Engineer: The target is a bacterial GIY-YIG domain-containing protein.

Target sequence: MVFFVYILQSLKDRSFYVGVSHNPEERLEKHNRPHKGYTGRKQPWVLVYTETFPTKTEALKRENFIKAQKSRVFIENLIKGSSAG

Starting minibinder: SNPDAPVRWILADGVYTMIMRVDGFERMFDMPAGDIEDLLRDVVRRFPGKTPEQLAQEFIAEIAQDYPDDGVDFSDVDAEALIEFIREILAQ

Predicted structure:
């Protein structure tokens, strides 16, 4: 089973959301369904970056690395480098 | 604070960090203080008459909706920082 680190961007306020899933398109749909959490208050979201990993643990480590940068520019550079996969 | 809780919040440098334990790994979600304040004030408005502890549980239940099927146990949360923030909101 392949795991993805994915990044969404809010069309409401341009903020980013980083997550891990085996199906980023399905997870994007869930984030765009009505709900109250953090992502539910910033809908709609679009998928702007994916990166694949052979294990959940490797994907989770990458997710934490991206989040630890605390840098919008870092995320923007990831997106530019990915050819919008 | 309880470092053994499967979900906990830490406030540092104007950022709330939610730490979620999944399969022995700690995931992080950094929430800017302005975003968490907006979410908390909305919860306070929608649930009049609840205690700070009860309001924190309502907020946690809403945040949990962002992590469907992720294996995070939101039933055991160290909510101390959230409760204190809610107390500050209620005192205004």
């Amino acid at each position: 089973m392949v795991f993805f680190v994915y990044i969404l961007q809010s069309l409401k306020d341009r903020s980013f959301y980083v997550g891990v899933s085996h199906n980023p398109e399905e997870r994007l749909e869930k984030h765009n369904r009505p709900h109250k959490g953090y992502t539910g208050r910033k809908q709609p979201w679009v998928l702007v970056y994916t990166e694949t990993f052979p294990t959940k643990t490797e994907a989770l480590k990458r997710e934490n690395f991206i989040k630890a940068q605390k840098s919008r520019v870092f995320i923007e550079n990831l997106i530019k480098g990915s050819s919008a996969g | 604070s309880n470092p053994d809780a499967p979900v906990r919040w830490i406030l540092a440098d104007g950022v709330y960090t939610m730490i979620m334990r999944v399969d022995g790994f700690e995931r992080m979600f950094d929430m800017p203080a302005g975003d968490i304040e907006d979410l908390l004030r909305d919860v306070v408005r929608r649930f009049p008459g609840k205690t700070p502890e009860q309001l924190a549980q309502e907020f946690i239940a809403e945040i949990a909706q962002d992590y469907p099927d992720d294996g995070v146990d939101f039933s055991d949360v160290d909510a101390e920082a959230l409760i204190e923030f809610i107390r500050e909101i209620l005192a205004q």

Analyst: All structures here are modeled, so every effect on binding is a prediction, not a measurement.

Engineer: What does D69→E do in the binder's loop?

Analyst: It is predicted to diminish binding. The longer side chain keeps the salt bridge to target K30 but nears the like-charged target E26, and binder P68 loses its backbone hydrogen bond to target R27. Either could contribute. The start remains the running best.

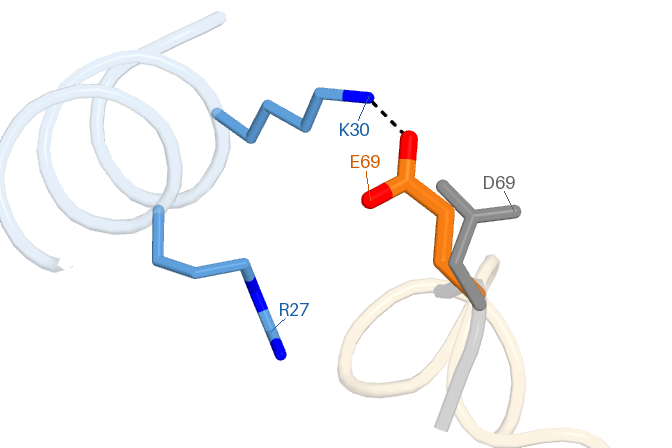
D69→E near target R27 and K30, with the old side chain gray, the new one orange and target residues blue. Dashes in these pictures mark polar contacts in a single prediction; the discussion ignores those that don't recur across predictions.

Engineer: And R87→E, in the binder's third helix?

Analyst: Predicted binding is essentially unchanged. Neither side chain makes lasting contact with the target, and the substitution is not kept.

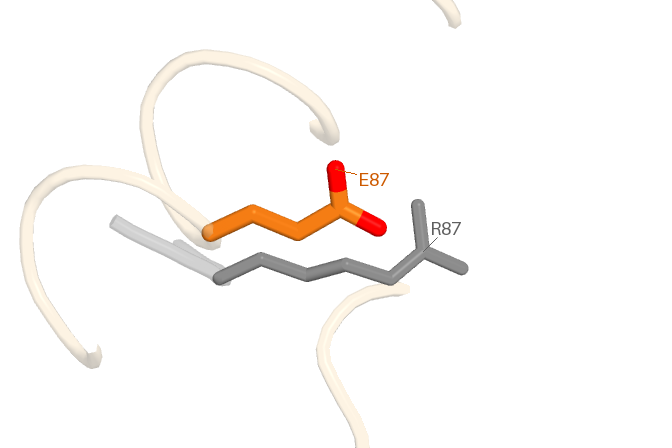
R87→E, with no target residue close enough to draw.

Engineer: What about M28→T in strand 3?

Analyst: This is predicted to boost binding greatly and becomes the running best. Threonine keeps the backbone hydrogen bond to target K67 but gives up methionine's packing and backbone bond with target N64. The contacts don't explain the gain, though a β-branched residue may steady the strand.

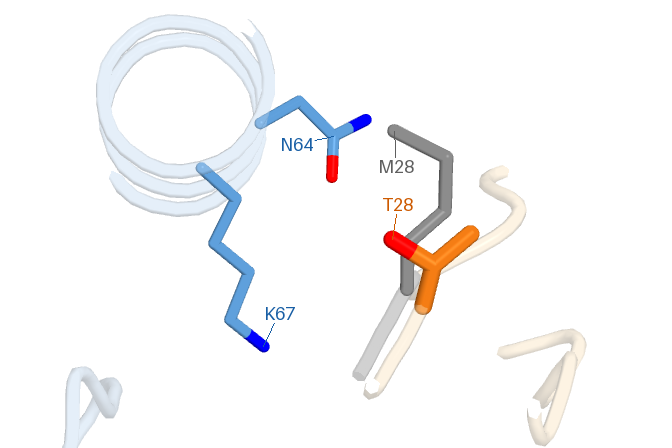
M28→T beside target N64 and K67.

Engineer: Suppose we add R27→I/L39→M, in strand 3 and helix 1.

Analyst: The pair is predicted to boost binding, and both carry forward. Isoleucine packs against target E63 and N64, giving up a salt bridge to E63 but removing a positive charge near target K67. Methionine keeps leucine's contact with target R41 and reaches target Y38, where binder D35 and I36 also gain contacts. Neither substitution can be credited alone.

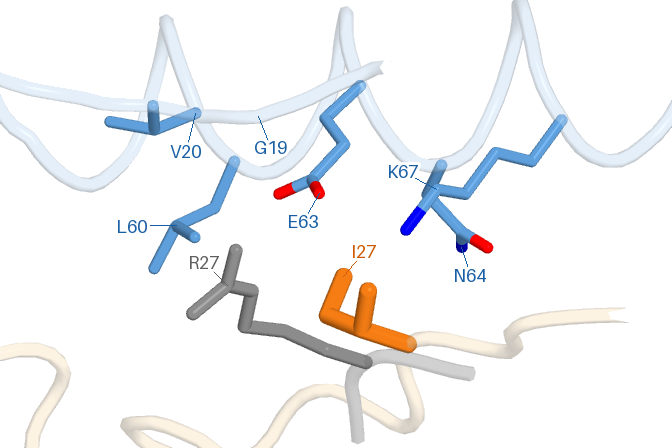
R27→I among target L60, E63, N64 and K67.

Engineer: How does R46→E in helix 1 fare?

Analyst: It is predicted to diminish binding sharply. Arginine sits near the positive target K36 and R41, while glutamate forms a salt bridge with K36, which looks favorable. Binder I36 loses contact with target Y38, but the contacts hardly explain so large a drop.

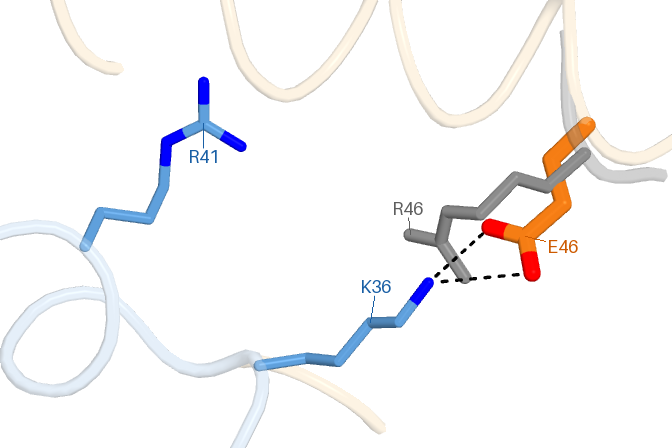
R46→E near target K36 and R41.

Engineer: What happens with I27→L/P32→Y, both in strand 3?

Analyst: Together they are predicted to diminish binding greatly. Isoleucine lies against target E63 and N64 and proline grazes target Y38, but the variant has no reliable bound arrangement. Lost β-branching or tyrosine's bulk might be responsible.

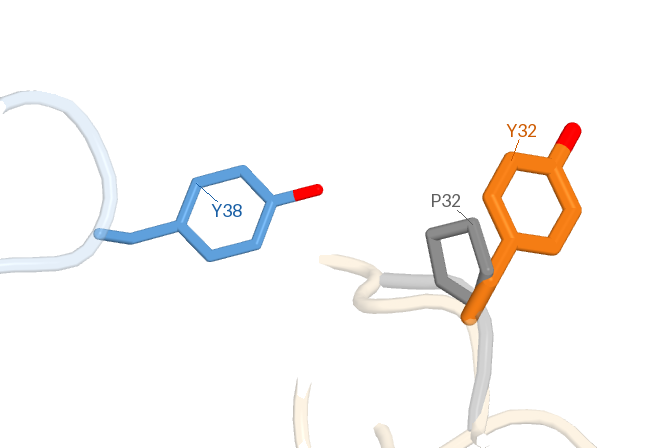
P32→Y near target Y38, with the variant overlaid on the earlier pose.

Engineer: And R46→D/Q65→H, in helices 1 and 2?

Analyst: This variant is predicted to diminish binding severely. Aspartate only brushes target K36. Histidine loses glutamine's packing against target H35 and its hydrogen bond to the target K36 backbone, and other hydrogen bonds to target G37 and Y38 disappear. A looser hold on this stretch is a plausible cause.

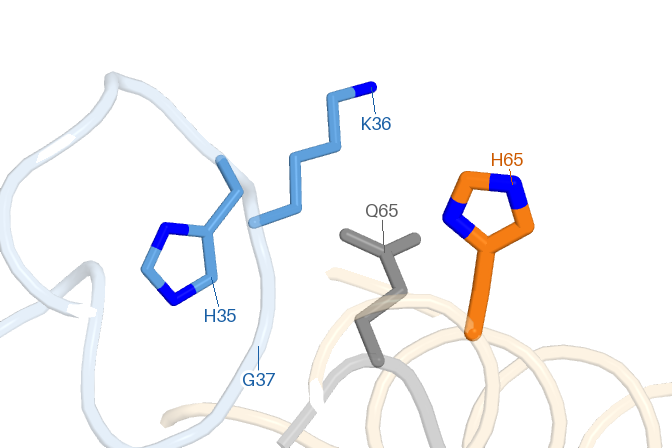
Q65→H beside target H35, K36 and G37.

Engineer: What about F25→I/D66→N, in strand 3 and helix 2?

Analyst: They are predicted to diminish binding greatly, leaving the binder's placement uncertain. In the running best, phenylalanine covers target T57, L60 and K61, while aspartate hydrogen-bonds to target H35, T39 and the backbone of Y38 and T39. Losing either the ring or the charge could matter.

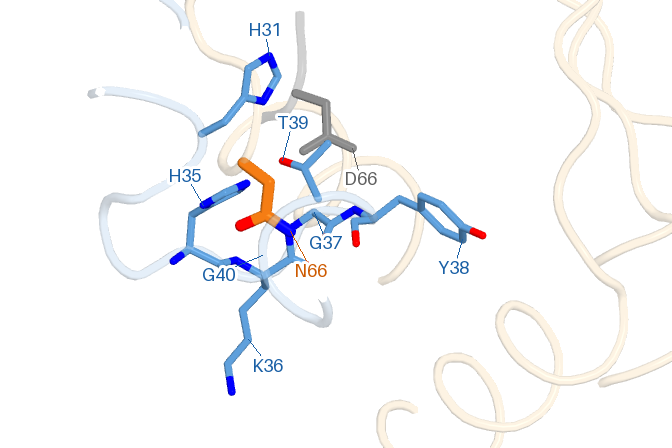
D66→N overlaid on the earlier pose, near target H35, Y38 and T39.

Engineer: Does F29→Y in strand 3 change anything?

Analyst: The added hydroxyl is predicted to diminish binding. The ring still meets target Y17 but trades target Y38 for K67, and binder I36 also leaves Y38. Accommodating the hydroxyl may shift the ring unfavorably.

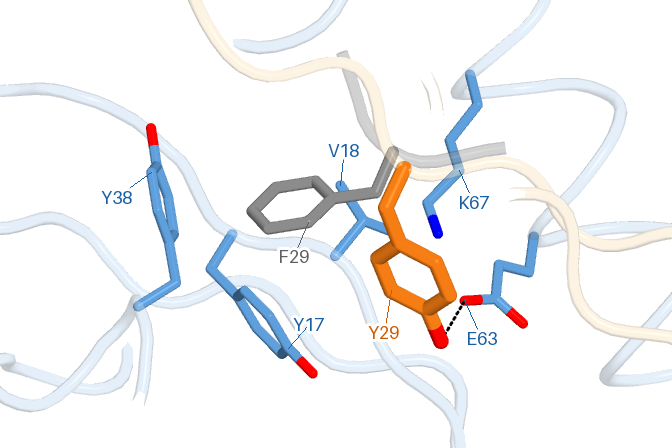
F29→Y among target Y17, Y38 and K67.

Engineer: What does D66→M do in helix 2?

Analyst: It is predicted to diminish binding drastically, and no dependable complex emerges. Methionine cannot reproduce aspartate's hydrogen bonds to target H35, Y38 and T39, which suggests that this network anchors the binder.

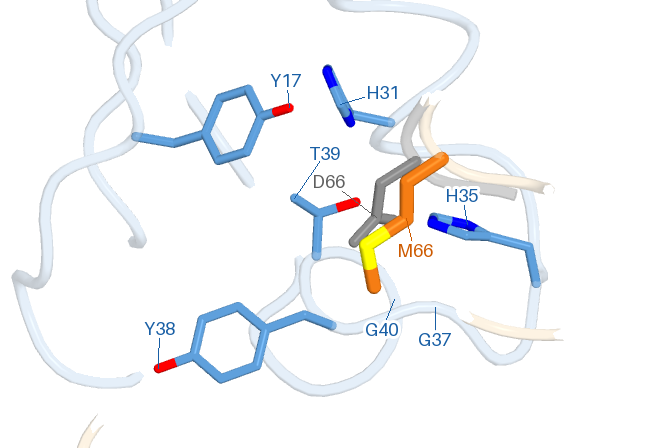
D66→M overlaid on the earlier pose, near target H35, Y38 and T39.

Engineer: How about D23→Q/T28→Q, in a loop and strand 3?

Analyst: The combination is predicted to diminish binding greatly. Binder Q23 touches target K56 and L60 but lacks the salt bridge to K56. Binder Q28 hydrogen-bonds to target K70, while the backbone bond to target K67 goes. Either loss may outweigh the new bond.

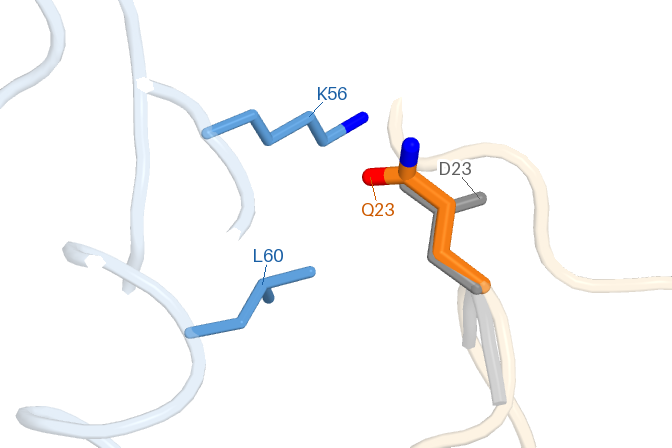
D23→Q beside target K56 and L60.

Engineer: And P68→S/D69→N, in the loop after helix 2?

Analyst: These are predicted to diminish binding. Serine only skims target R27, where proline packs, and asparagine loses the salt bridge to target K30. A new backbone hydrogen bond from binder D66 to target R27 apparently fails to compensate.

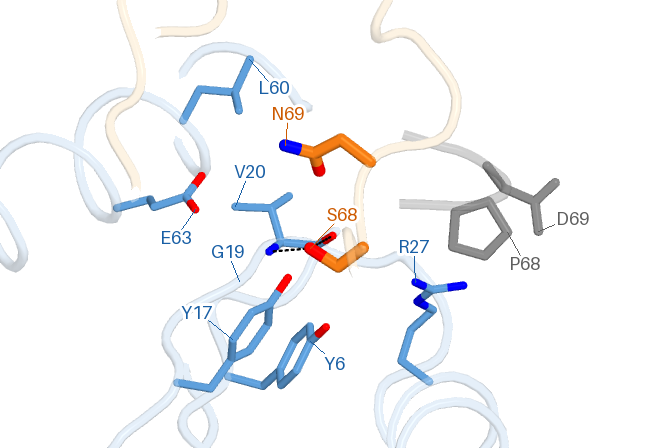
P68→S/D69→N near target V20 and R27, with the old binder overlaid on the new pose.

Engineer: What comes of I27→N/P68→V, in strand 3 and that same loop?

Analyst: The variant is predicted to diminish binding. Asparagine replaces isoleucine's packing with hydrogen bonds to target E63 and K67, and valine scarcely reaches target R27. The polar bonds may not repay the lost nonpolar contact.

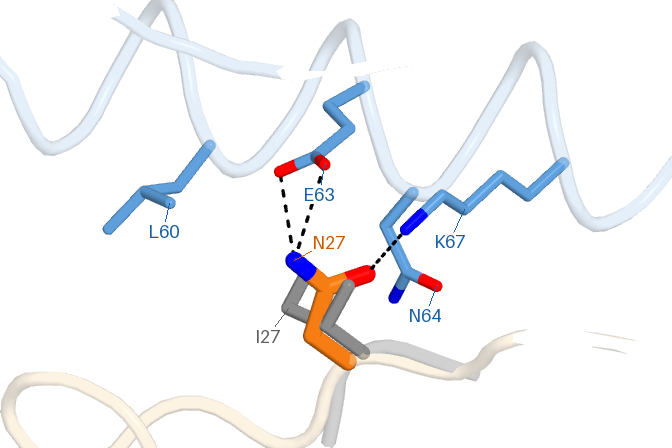
I27→N among target L60, E63, N64 and K67.

Engineer: How does D30→W/M39→V fare, in strand 3 and helix 1?

Analyst: It is predicted to diminish binding steeply, with no trustworthy bound structure to inspect. Tryptophan cannot keep aspartate's salt bridge to target K70, and valine may be too short to span target Y38 and R41 as methionine does.

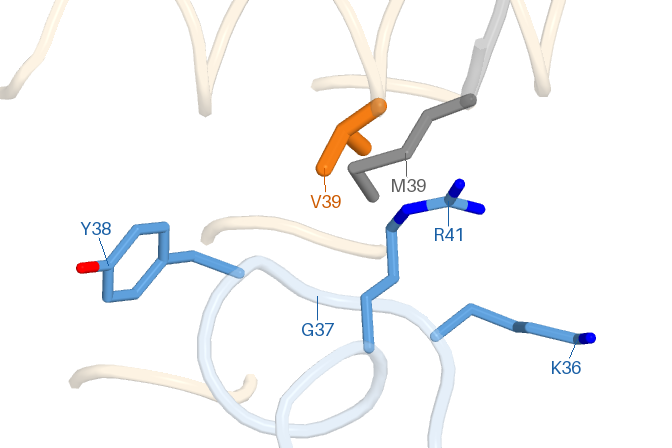
M39→V near target Y38 and R41.

Engineer: What about E26→R/F29→Q, both in strand 3?

Analyst: This pair is predicted to boost binding and joins the running best. Binder position 26 goes from grazing target N64 to making a backbone hydrogen bond with it. Glutamine keeps phenylalanine's contact with target Y17, though both it and binder I36 lose target Y38. The backbone bond may help, but the two effects cannot be separated.

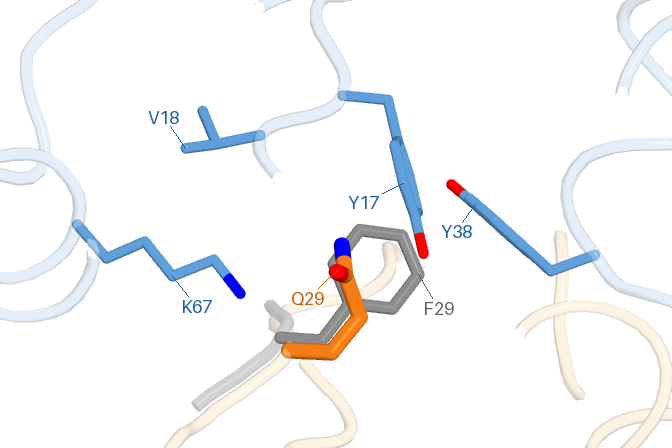
F29→Q among target Y17, Y38 and K67.

Engineer: And P32→V/R46→E, in strand 3 and helix 1?

Analyst: They are predicted to diminish binding greatly, and the binder cannot be placed reliably. Proline's light touch on target Y38 and arginine's closeness to target K36 don't explain this. R46→E is unfavorable alone in an earlier variant, so valine need not be the cause.

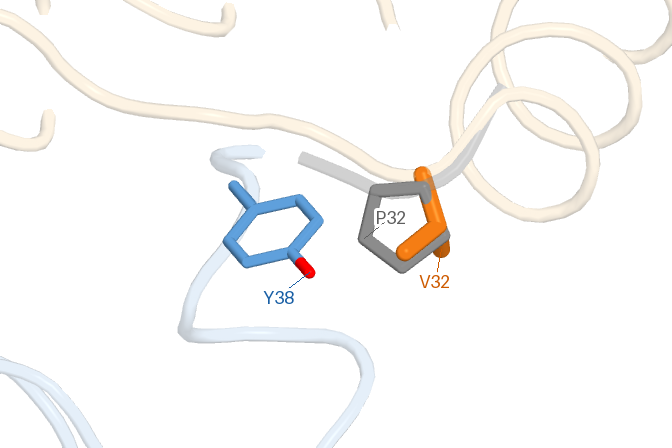
P32→V overlaid on the earlier pose, beside target Y38.

Engineer: What does D66→I/D69→W do, in helix 2 and the following loop?

Analyst: It is predicted to diminish binding severely, with no convincing complex. These nonpolar side chains can supply neither the hydrogen bonds around target T39 nor the salt bridge to target K30, which probably accounts for the drop.

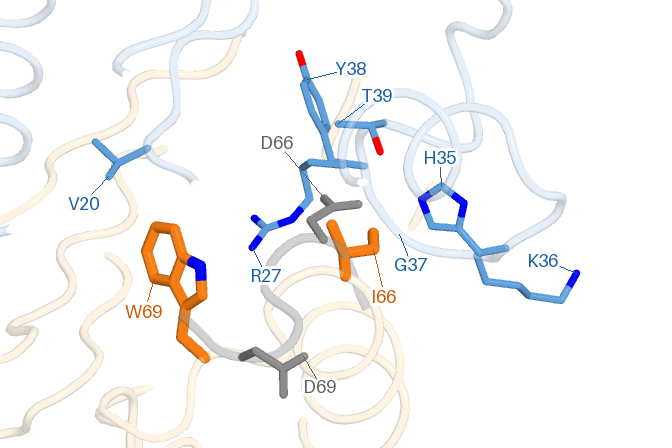
D66→I/D69→W overlaid on the earlier pose, near target R27, H35, Y38 and T39.

Engineer: How about V22→W in strand 2?

Analyst: Tryptophan is predicted to diminish binding greatly. Valine rests against target L60, where a large ring may not fit, although the variant's placement is too uncertain to show a clash.

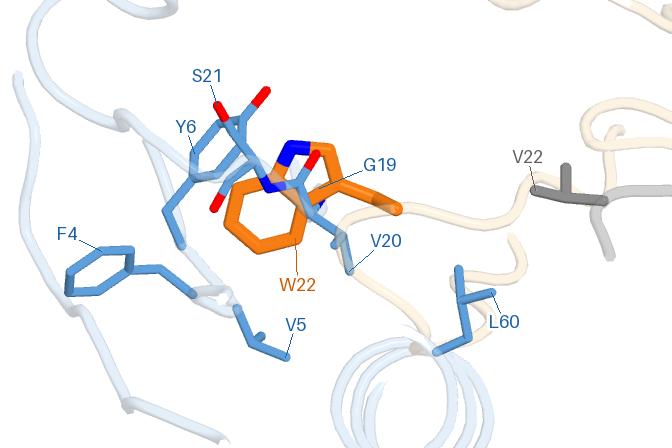
V22→W overlaid on the earlier pose, near target Y6, V20 and L60.

Engineer: Which design is best overall?

Analyst: The one carrying E26→R/R27→I/M28→T/F29→Q/L39→M, which together are predicted to boost binding greatly over the start.

Its sequence: SNPDAPVRWILADGVYTMIMRVDGFRITQDMPAGDIEDMLRDVVRRFPGKTPEQLAQEFIAEIAQDYPDDGVDFSDVDAEALIEFIREILAQ

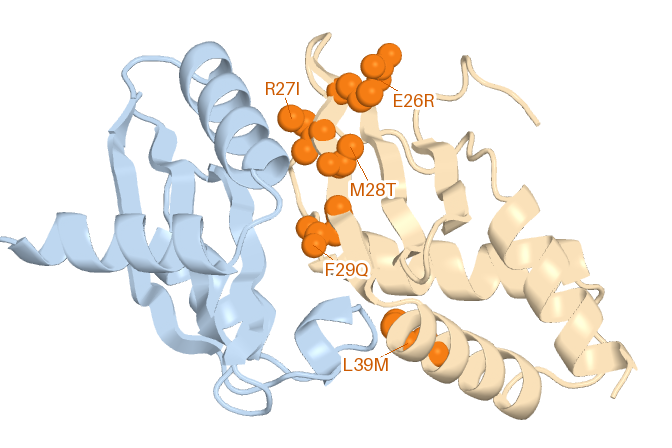
The final complex, with the target pale blue, the binder pale orange and side chains that differ from the start as orange spheres.

Engineer: So what does this target want from a binder?

Analyst: The predictions favor aspartate at binder position 66, hydrogen-bonded to target H35, Y38 and T39, with glutamine beside it at 65. Acidic binder residues meet the target's positive charges: D23 pairs with target K56, D30 with K70, D35 with K42, D42 with R41, D69 with K30 and D70 with R27.

Along the binder's strands, they favor threonine at 28 and backbone hydrogen bonds to target N64 and K67, with nonpolar V22, F25 and I27 around target L60. Binder M39 spans target Y38 and R41. Its support comes paired with I27, just as binder R26 and Q29 are supported only together.

On the binder, the predictions argue against replacing D66, putting tryptophan at 22 or tyrosine at 29, and lengthening D69. They also disfavor an acid at 46, however inviting the nearby positive charges look.